The target is the UPF0102 protein ENW57_01720 from Candidatus Roizmanbacteria.

Target sequence: MGFHKLEVGKTGEEIATKFLKSRGFQILARNFRTNFGELDIVAQKENKISFVEVKTRIGLTKGKPYEAVNKGKLNRLKKAVNYYLLNNNCKDVKLSFDVVSIVLNDSLKPEKIDYFQGMEI

Starting binder sequence: MSLYERAIRALTRLIRKTKDPEARRKLRRIRRIVRRNPRVRSEIYYFNVMLKAVQAAGAAALKFLEFLA

Predicted complex (target, then binder):
């Protein structure tokens, strides 16, 4: 519950933002909050808007058990995306939900960044 | 009811209510892909199925995003 949790989250989001920009994305929103939920990053590249969840961990952190997947969080993400789409004209754009997974070392420097893009149909 | 079953039901209802032939064709293609992958249980996968449906049918699909709820 300490200072490091907050710093880890802020560091991860900054790393994800820089990573997405380096891949040609424009950042449309960060920490987009509604009465129903929140989005970590909304990014756009060409004719695609990506709703991005950022997951950050310290790779050498000794094992607390991973928490169960939080279904309440996914539902809140869904509601925030719905709100975003209703309040922003996203006509004729591709939509994607993506995950940026970041592993930090003990100095809070990025050791690994994985980007999981949504389904192509 | 599983996410798979909810997604198929939502897509089927959306197809029935969609008047634009091109949108209906895209939605049927999405449903066909989901039917070919009945063992997928990933919520992220089904979240993207919903986004593709919104992409295909526009605002009409927004009320069908509830199948993940």
């Amino acid at each position: 519950m300490g200072f490091h949790k907050l710093e880890v989250g802020k560091t991860g989001e900054e790393i994800a933002t820089k990573f997405l920009k380096s891949r040609g994305f424009q950042i449309l929103a960060r920490n987009f909050r509604t009465n129903f939920g929140e989005l970590d990053i909304v990014a756009q590249k060409e004719n695609k808007i990506s709703f991005v969840e950022v997951k950050t961990r310290i790779g050498l952190t000794k094992g607390k058990p991973y928490e169960a997947v939080n279904k309440g969080k996914l539902n809140r993400l869904k509601k925030a995306v719905n709100y975003y789409l209703l309040n922003n004209n996203c006509k004729d754009v591709k939509l994607s939900f993506d995950v940026v997974s970041i592993v930090l070392n003990d100095s809070l420097k990025p050791e690994k960044i994985d980007y999981f893009q949504g389904m192509e149909i | 009811m599983s996410l798979y079953e909810r997604a198929i039901r939502a897509l089927t209802r959306l197809i029935r209510k969609t008047k634009d032939p091109e949108a209906r064709r895209k939605l049927r293609r999405i449903r066909r892909i989901v039917r070919r992958n009945p063992r997928v249980r990933s919520e992220i996968y089904y979240f993207n199925v919903m986004l593709k449906a919104v992409q295909a049918a526009g605002a009409a699909a927004l009320k069908f995003l509830e199948f993940l709820a």

Nothing here was tested in the lab: every structure and every effect on binding is a model's prediction.

The first mutant changes the binder from V to F at position 49, in helix 3, and from A to H at position 69, its last residue. V49 only grazes target M119, and A69 grazes target N75 and K78. Introduced into the starting design, our reference, the pair is a large setback for predicted binding. The model cannot place the mutant reliably. Larger rings may crowd the edge of the interface, though either mutation could be responsible.

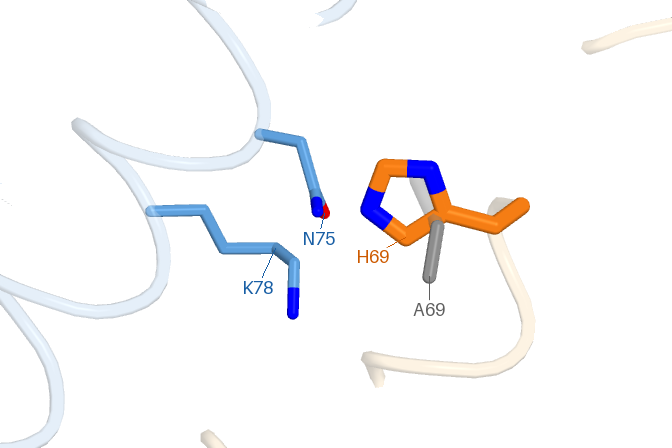
A to H at position 69, overlaid on the reference pose near target N75 and K78, with the old side chain gray, the new one orange and target residues blue. In every panel, a dashed line is a polar contact in that particular model; the text counts only contacts that most of the models share.

Next come I to N at position 44 and M to E at position 50, both in helix 3. I44 rests on target F97, and M50 on target K78. Binding-wise, the mutant is predicted to be badly impaired. No dependable pose emerges. Although glutamate could in principle pair with lysine, losing two hydrophobic side chains probably costs more.

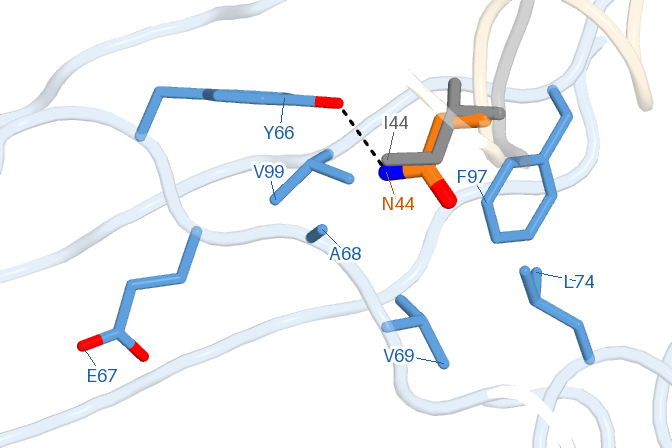
I to N at position 44, with target residues including V69, L74, F97 and V99.

Another mutant combines N to V at position 48 with L to E at position 68. N48, in helix 3, hydrogen-bonds to the backbone of target F97 and lies against F97 and G118, while L68, in the binder's tail, brushes target K78. Grafting these onto the reference loosens its predicted grip. The pose becomes uncertain. Valine's side chain cannot form a hydrogen bond, a plausible cause, but the tail mutation may contribute.

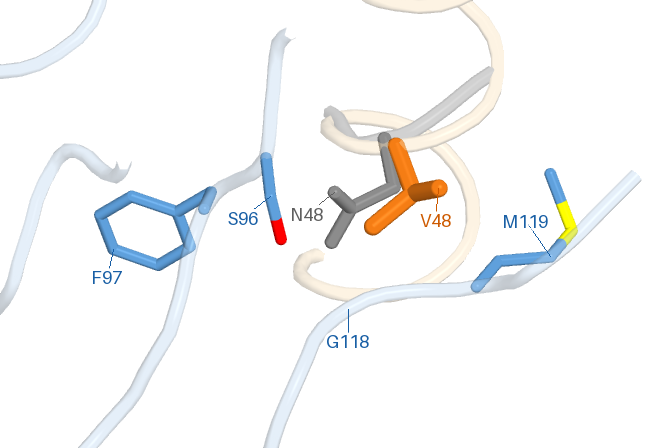
N to V at position 48, overlaid on the reference pose beside target S96, F97, G118 and M119.

Now take Q to L at position 55 and L to W at position 62. Q55, in helix 3, touches target K94 and hydrogen-bonds to the backbone of target L95; L62, in helix 4, sits against target N82. Compared with the reference, this mutant is expected to bind more weakly. Its placement is unresolved. Leucine lacks glutamine's amide, and tryptophan may be too bulky.

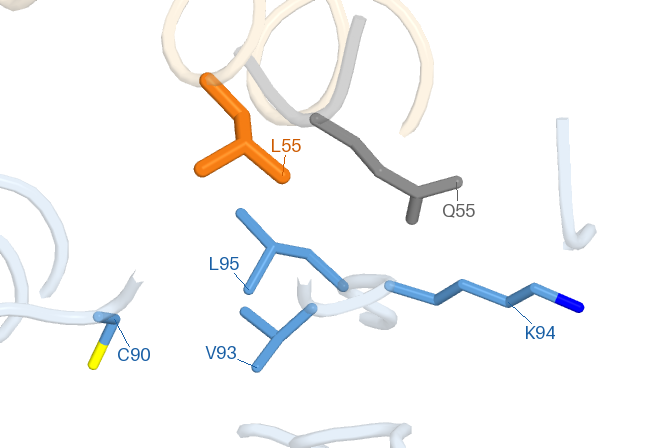
Q to L at position 55, with target C90, V93, K94 and L95.

N to F at position 48 comes with E to Q at position 66. N48 holds the backbone of target F97, whereas E66, in the tail, has only a glancing contact with target K78. Following these mutations, the complex shows severely impaired binding in the model. There is no trustworthy pose. A phenyl ring offers no hydrogen bond and may not fit where the small amide sits.

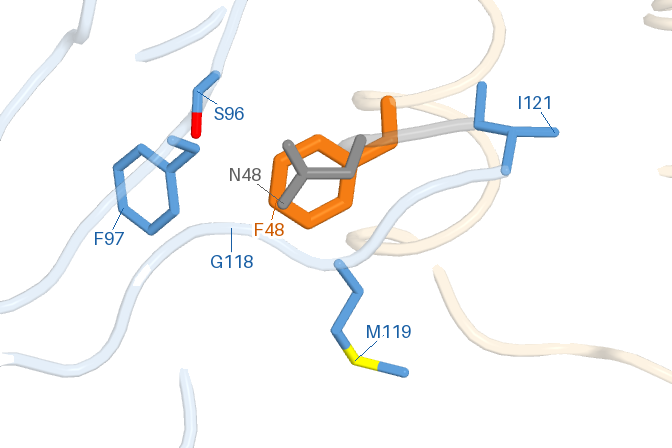
N to F at position 48, with target S96, F97, G118, M119 and I121.

A single mutation follows, A to V at position 59 in helix 4, where alanine makes no lasting target contact. Weighed against the reference, its predicted binding is judged better. V59 reaches target L85 and L86, so the extra methyl groups probably cover a hydrophobic patch that alanine is too short to use. This mutant becomes the reference.

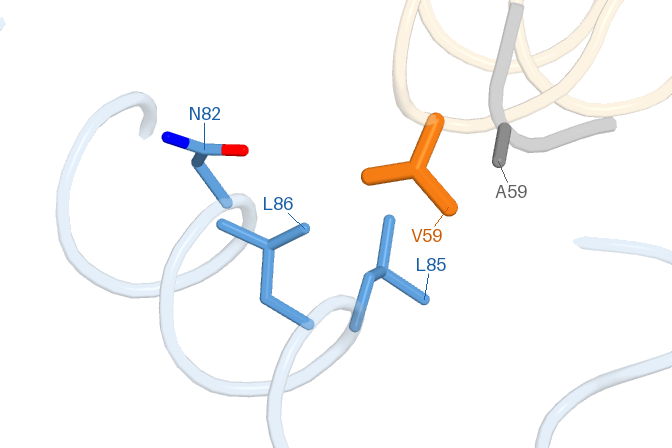
A to V at position 59, with target N82, L85 and L86.

The next pair is N to S at position 48 and E to K at position 66, replacing the partner of the target F97 backbone and a light contact with target K78. In this binder, the pair is a major setback for computed binding. The model finds no settled pose. Serine is polar but may be too short to stand in for asparagine, and lysine could repel target K78.

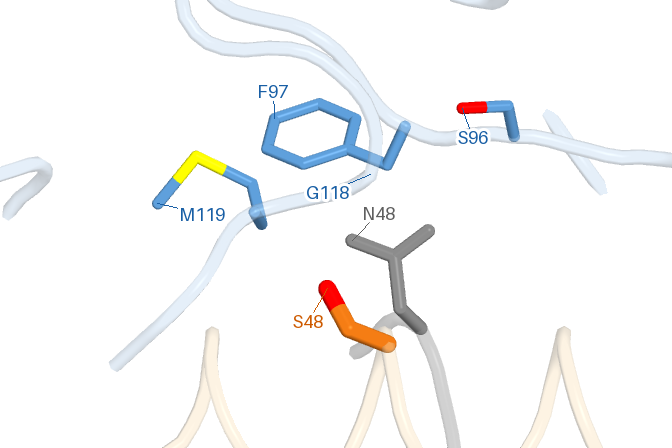
N to S at position 48, with target S96, F97, G118 and M119.

Consider I to T at position 44 alone. In the current reference, I44 contacts target E67, F97 and V99. Binding-wise, the mutant is predicted to be essentially unchanged. T44 keeps only the F97 contact, suggesting that a smaller branched side chain suffices. The reference retains I44.

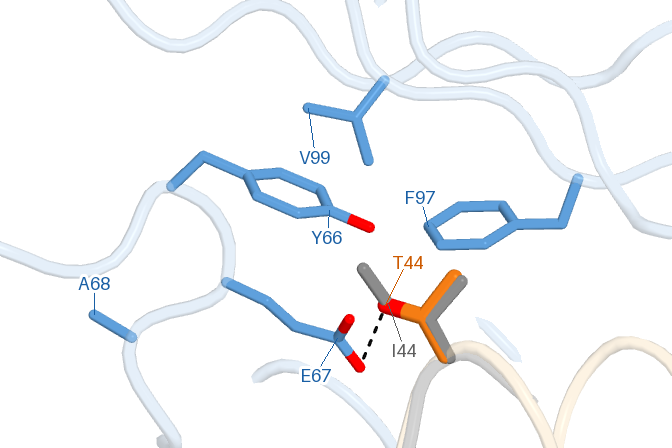
I to T at position 44, with target residues including E67, F97 and V99.

I to N at position 33, in helix 2, is paired with E to Q at position 66. I33 leans on target I121, and E66 skims target K78. Grafting both onto the reference greatly loosens its modelled grip. Both new residues keep those neighbors, and binder V49 now meets target I121, but binder K52 loses its hydrogen bond to the target L95 backbone. A polar amide probably suits I121 poorly, although the lost charge at position 66 may also matter.

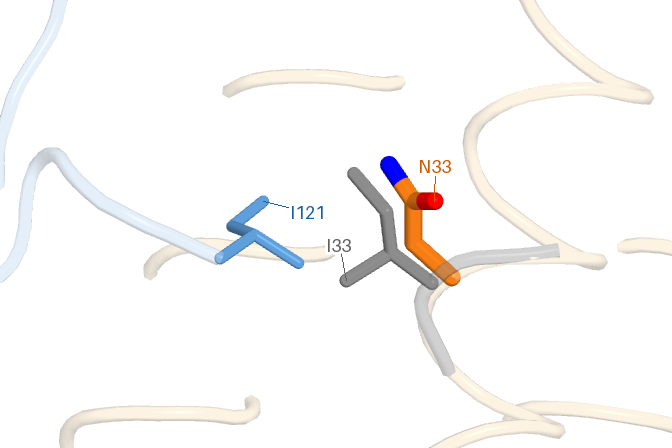
I to N at position 33, with target I121.

Another mutant carries V to A at position 59 and L to R at position 62. V59 covers target L85 and L86, and L62 touches target N82. Against the reference, the mutant is predicted to bind more weakly. A59 loses its hold, while R62 lies on the two leucines instead. Arginine's chain apparently does not make up for the missing valine.

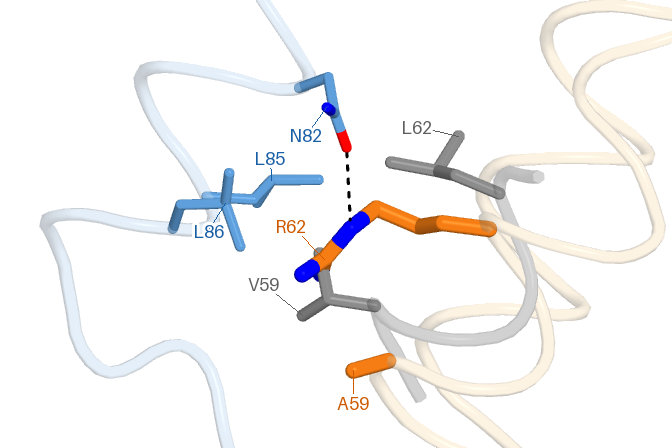
L to R at position 62 and V to A at position 59, with target N82, L85 and L86.

L to N at position 62 comes with A to T at position 69. L62 adjoins target N82, and A69 just reaches target N75. Following these mutations, predicted binding is heavily impaired. No reliable pose is found. Leucine's nonpolar bulk may matter even beside a polar partner, but its role is not isolated.

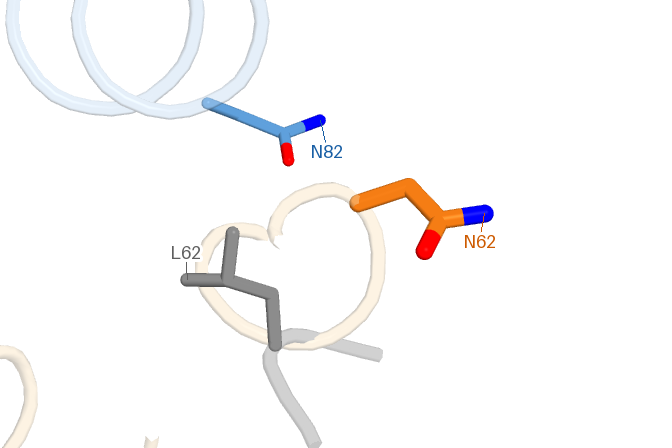
L to N at position 62, overlaid on the reference pose beside target N82.

Next is E to D at position 43, where the helix 3 glutamate lies against target L74. Set beside the reference, the mutant's computed binding is judged worse. D43 has the same charge and still touches L74, so the contacts offer no clear explanation.

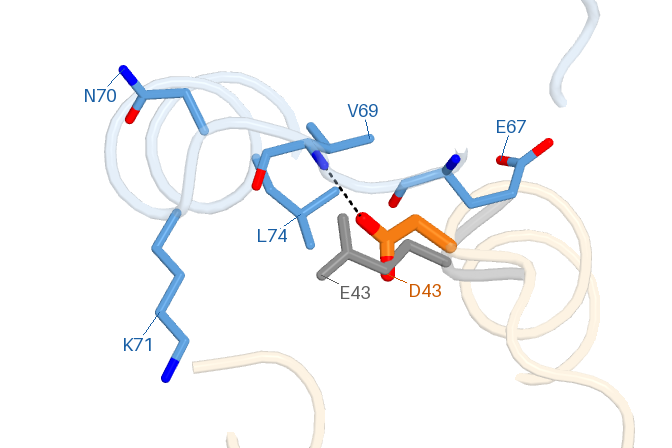
E to D at position 43, with target residues including V69, K71 and L74.

Now E to D at position 43 and I to T at position 44 go in together. E43 touches target L74, and I44 touches target E67, F97 and V99. Introduced jointly, they are an improvement for predicted binding. D43 stays on L74 and T44 on F97, just as in the single mutants, neither of which helped. Shortening both neighbors may let the helix settle differently, though the contacts do not show this. Both mutations enter the reference.

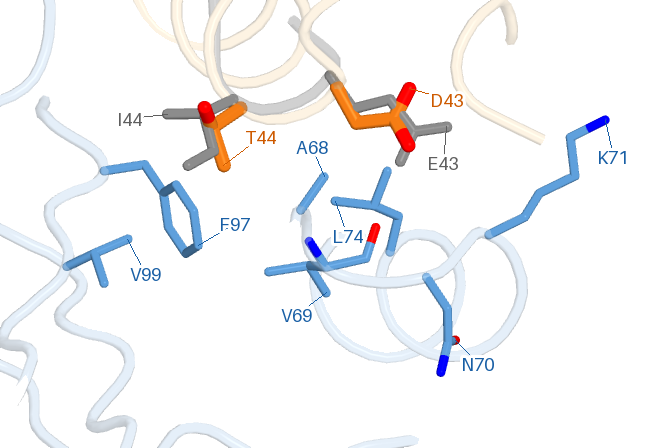
I to T at position 44 and E to D at position 43, with target residues including V69, L74, F97 and V99.

N to A at position 48 is combined with V to A at position 59. N48 bonds to the target F97 backbone, and V59 rests on target L85 and L86. Binding-wise, the mutant is expected to be strongly impaired. The model cannot position it with confidence. The likely reason is that it gives up a hydrogen bond and a hydrophobic contact at once.

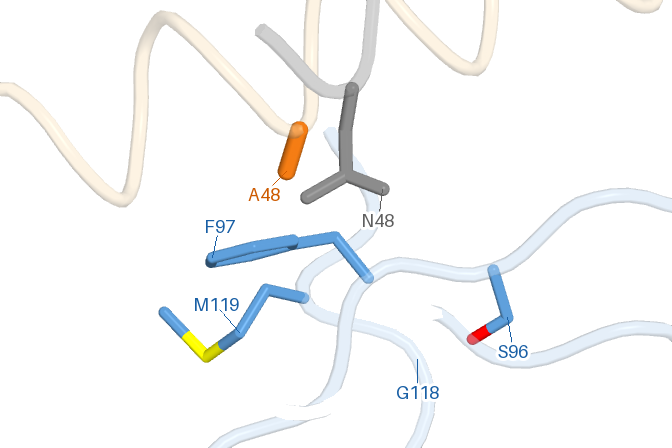
N to A at position 48, with target S96, F97, G118 and M119.

Take K to D at position 52, in helix 3. K52 hydrogen-bonds to the target L95 backbone and lies along target M119 and I121. Grafting this mutation onto the reference sharply loosens its predicted grip. No convincing pose remains. Aspartate is short and cannot donate to a backbone carbonyl, so it probably loses both the bond and the packing.

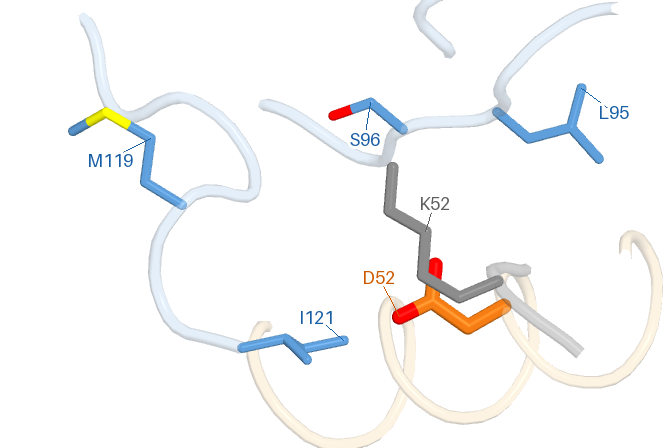
K to D at position 52, with target L95, S96, M119 and I121.

D to I at position 43 accompanies F to H at position 47. D43 touches target L74, while F47, in helix 3, nestles among target L74, L77, K78, V81 and F97. Relative to the reference, the mutant is predicted to bind far more weakly. Its pose is indeterminate. Polar histidine seems a poor match for this largely hydrophobic pocket, although position 43 may share the blame.

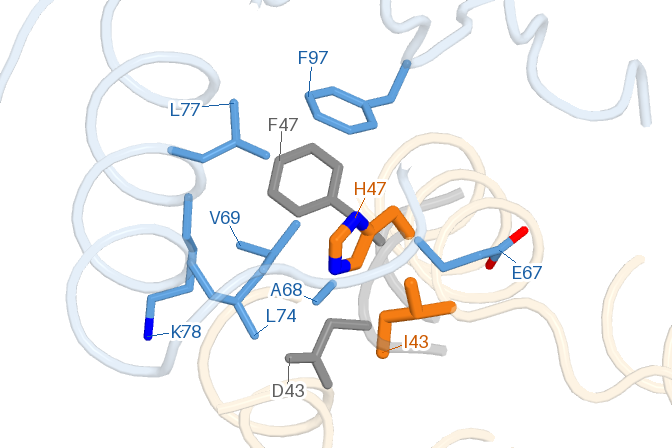
F to H at position 47 and D to I at position 43, with target residues including V69, L74, L77, K78 and F97.

Next come R to Q at position 6, in helix 1, and L to F at position 65, in the tail. R6 has no persistent target contact, and L65 grazes target K78. Following these mutations, the complex shows greatly improved binding in the model. Q6 brushes target K71, and the F65 backbone hydrogen-bonds to K78. Binder L3 also reaches K71, and binder F67 meets target K71 and L74. The tail may be better seated, and removing arginine may ease repulsion from K71, but neither mutation is tested alone. Both join the reference.

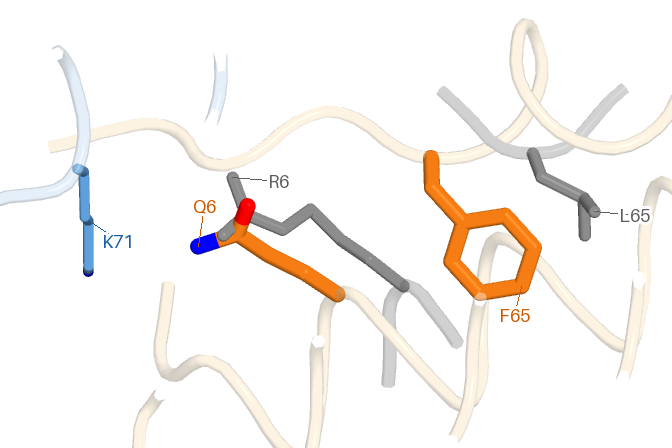
L to F at position 65 and R to Q at position 6, with target K71.

D to N at position 43 is paired with L to S at position 51. D43 now hydrogen-bonds to the target V69 backbone and touches target V69 and L74; L51, in helix 3, lies across target L95, S96 and F97. Compared with the reference, predicted binding is judged much worse. The mutant has no secure placement. Serine probably leaves a gap over the target strand, and neutral asparagine may make a poorer hydrogen bond than aspartate.

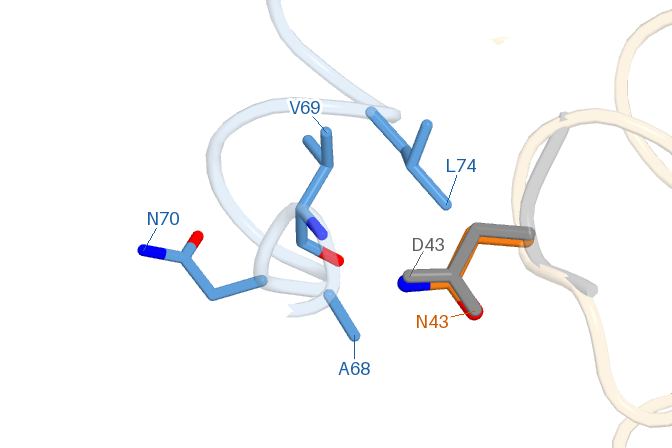
D to N at position 43, overlaid on the reference pose near target A68, V69, N70 and L74.

Consider Q to Y at position 55. Q55 contacts target K94 and L95 and hydrogen-bonds to the L95 backbone. Introduced into this binder, the mutation is a large setback for predicted binding. Y55 lies on target D92, V93 and K94 without that bond. Binder L3 and F67 lose target K71, and binder F47 loses target V81, suggesting that the bulky ring shifts the whole binder.

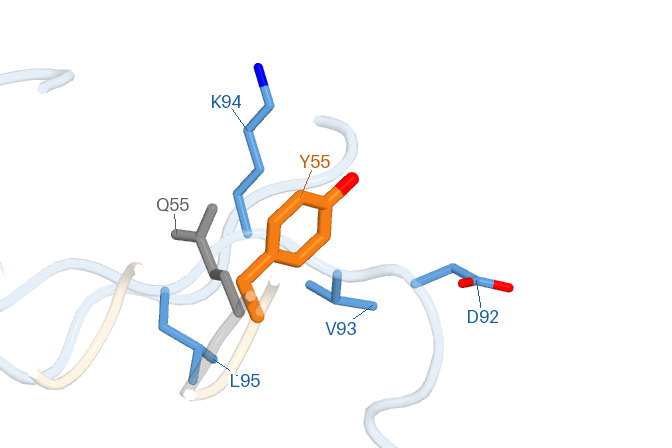
Q to Y at position 55, with target D92, V93, K94 and L95.

The best design overall is therefore the reference carrying Q6, D43, T44, V59 and F65. It is predicted to bind far better than the starting design, and its interface is modelled with confidence.

Final binder sequence: MSLYEQAIRALTRLIRKTKDPEARRKLRRIRRIVRRNPRVRSDTYYFNVMLKAVQAAGVAALKFFEFLA

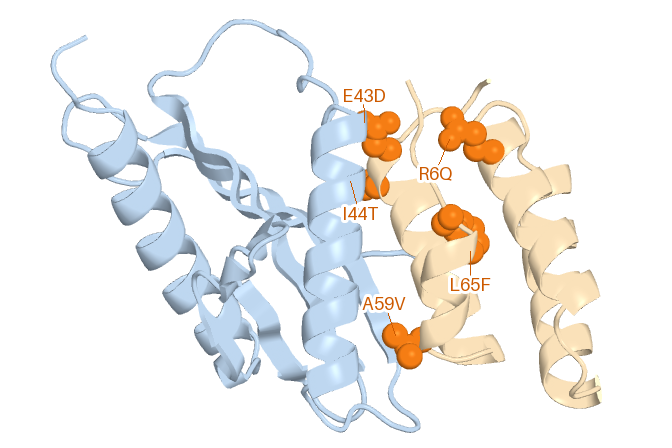
The final complex, with the target pale blue, the binder pale orange and side chains that differ from the start as orange spheres.

The predictions favor a binder whose helix 3 combines hydrophobic packing with hydrogen bonds to the target backbone. Binder F47 fills the pocket formed by target L77, K78, V81 and F97, with binder M50 and L51 packing alongside. Binder N48 bonds to target F97, and binder K52 and Q55 to target L95. Every mutant that replaces one of these residues fares worse, though only positions 52 and 55 are tested singly.

Around this core, the model favors valine at binder position 59 for target L85 and L86, and appears to prefer nonpolar side chains at binder positions 33 and 62. It also favors two pairs: the short D43 and T44 near target V69, L74 and F97, and Q6 with F65, which come with added contacts around target K71, L74 and K78. The predictions argue against putting polar groups in place of hydrophobic anchors, and against exchanging the backbone-binding side chains for shorter, nonpolar or aromatic ones.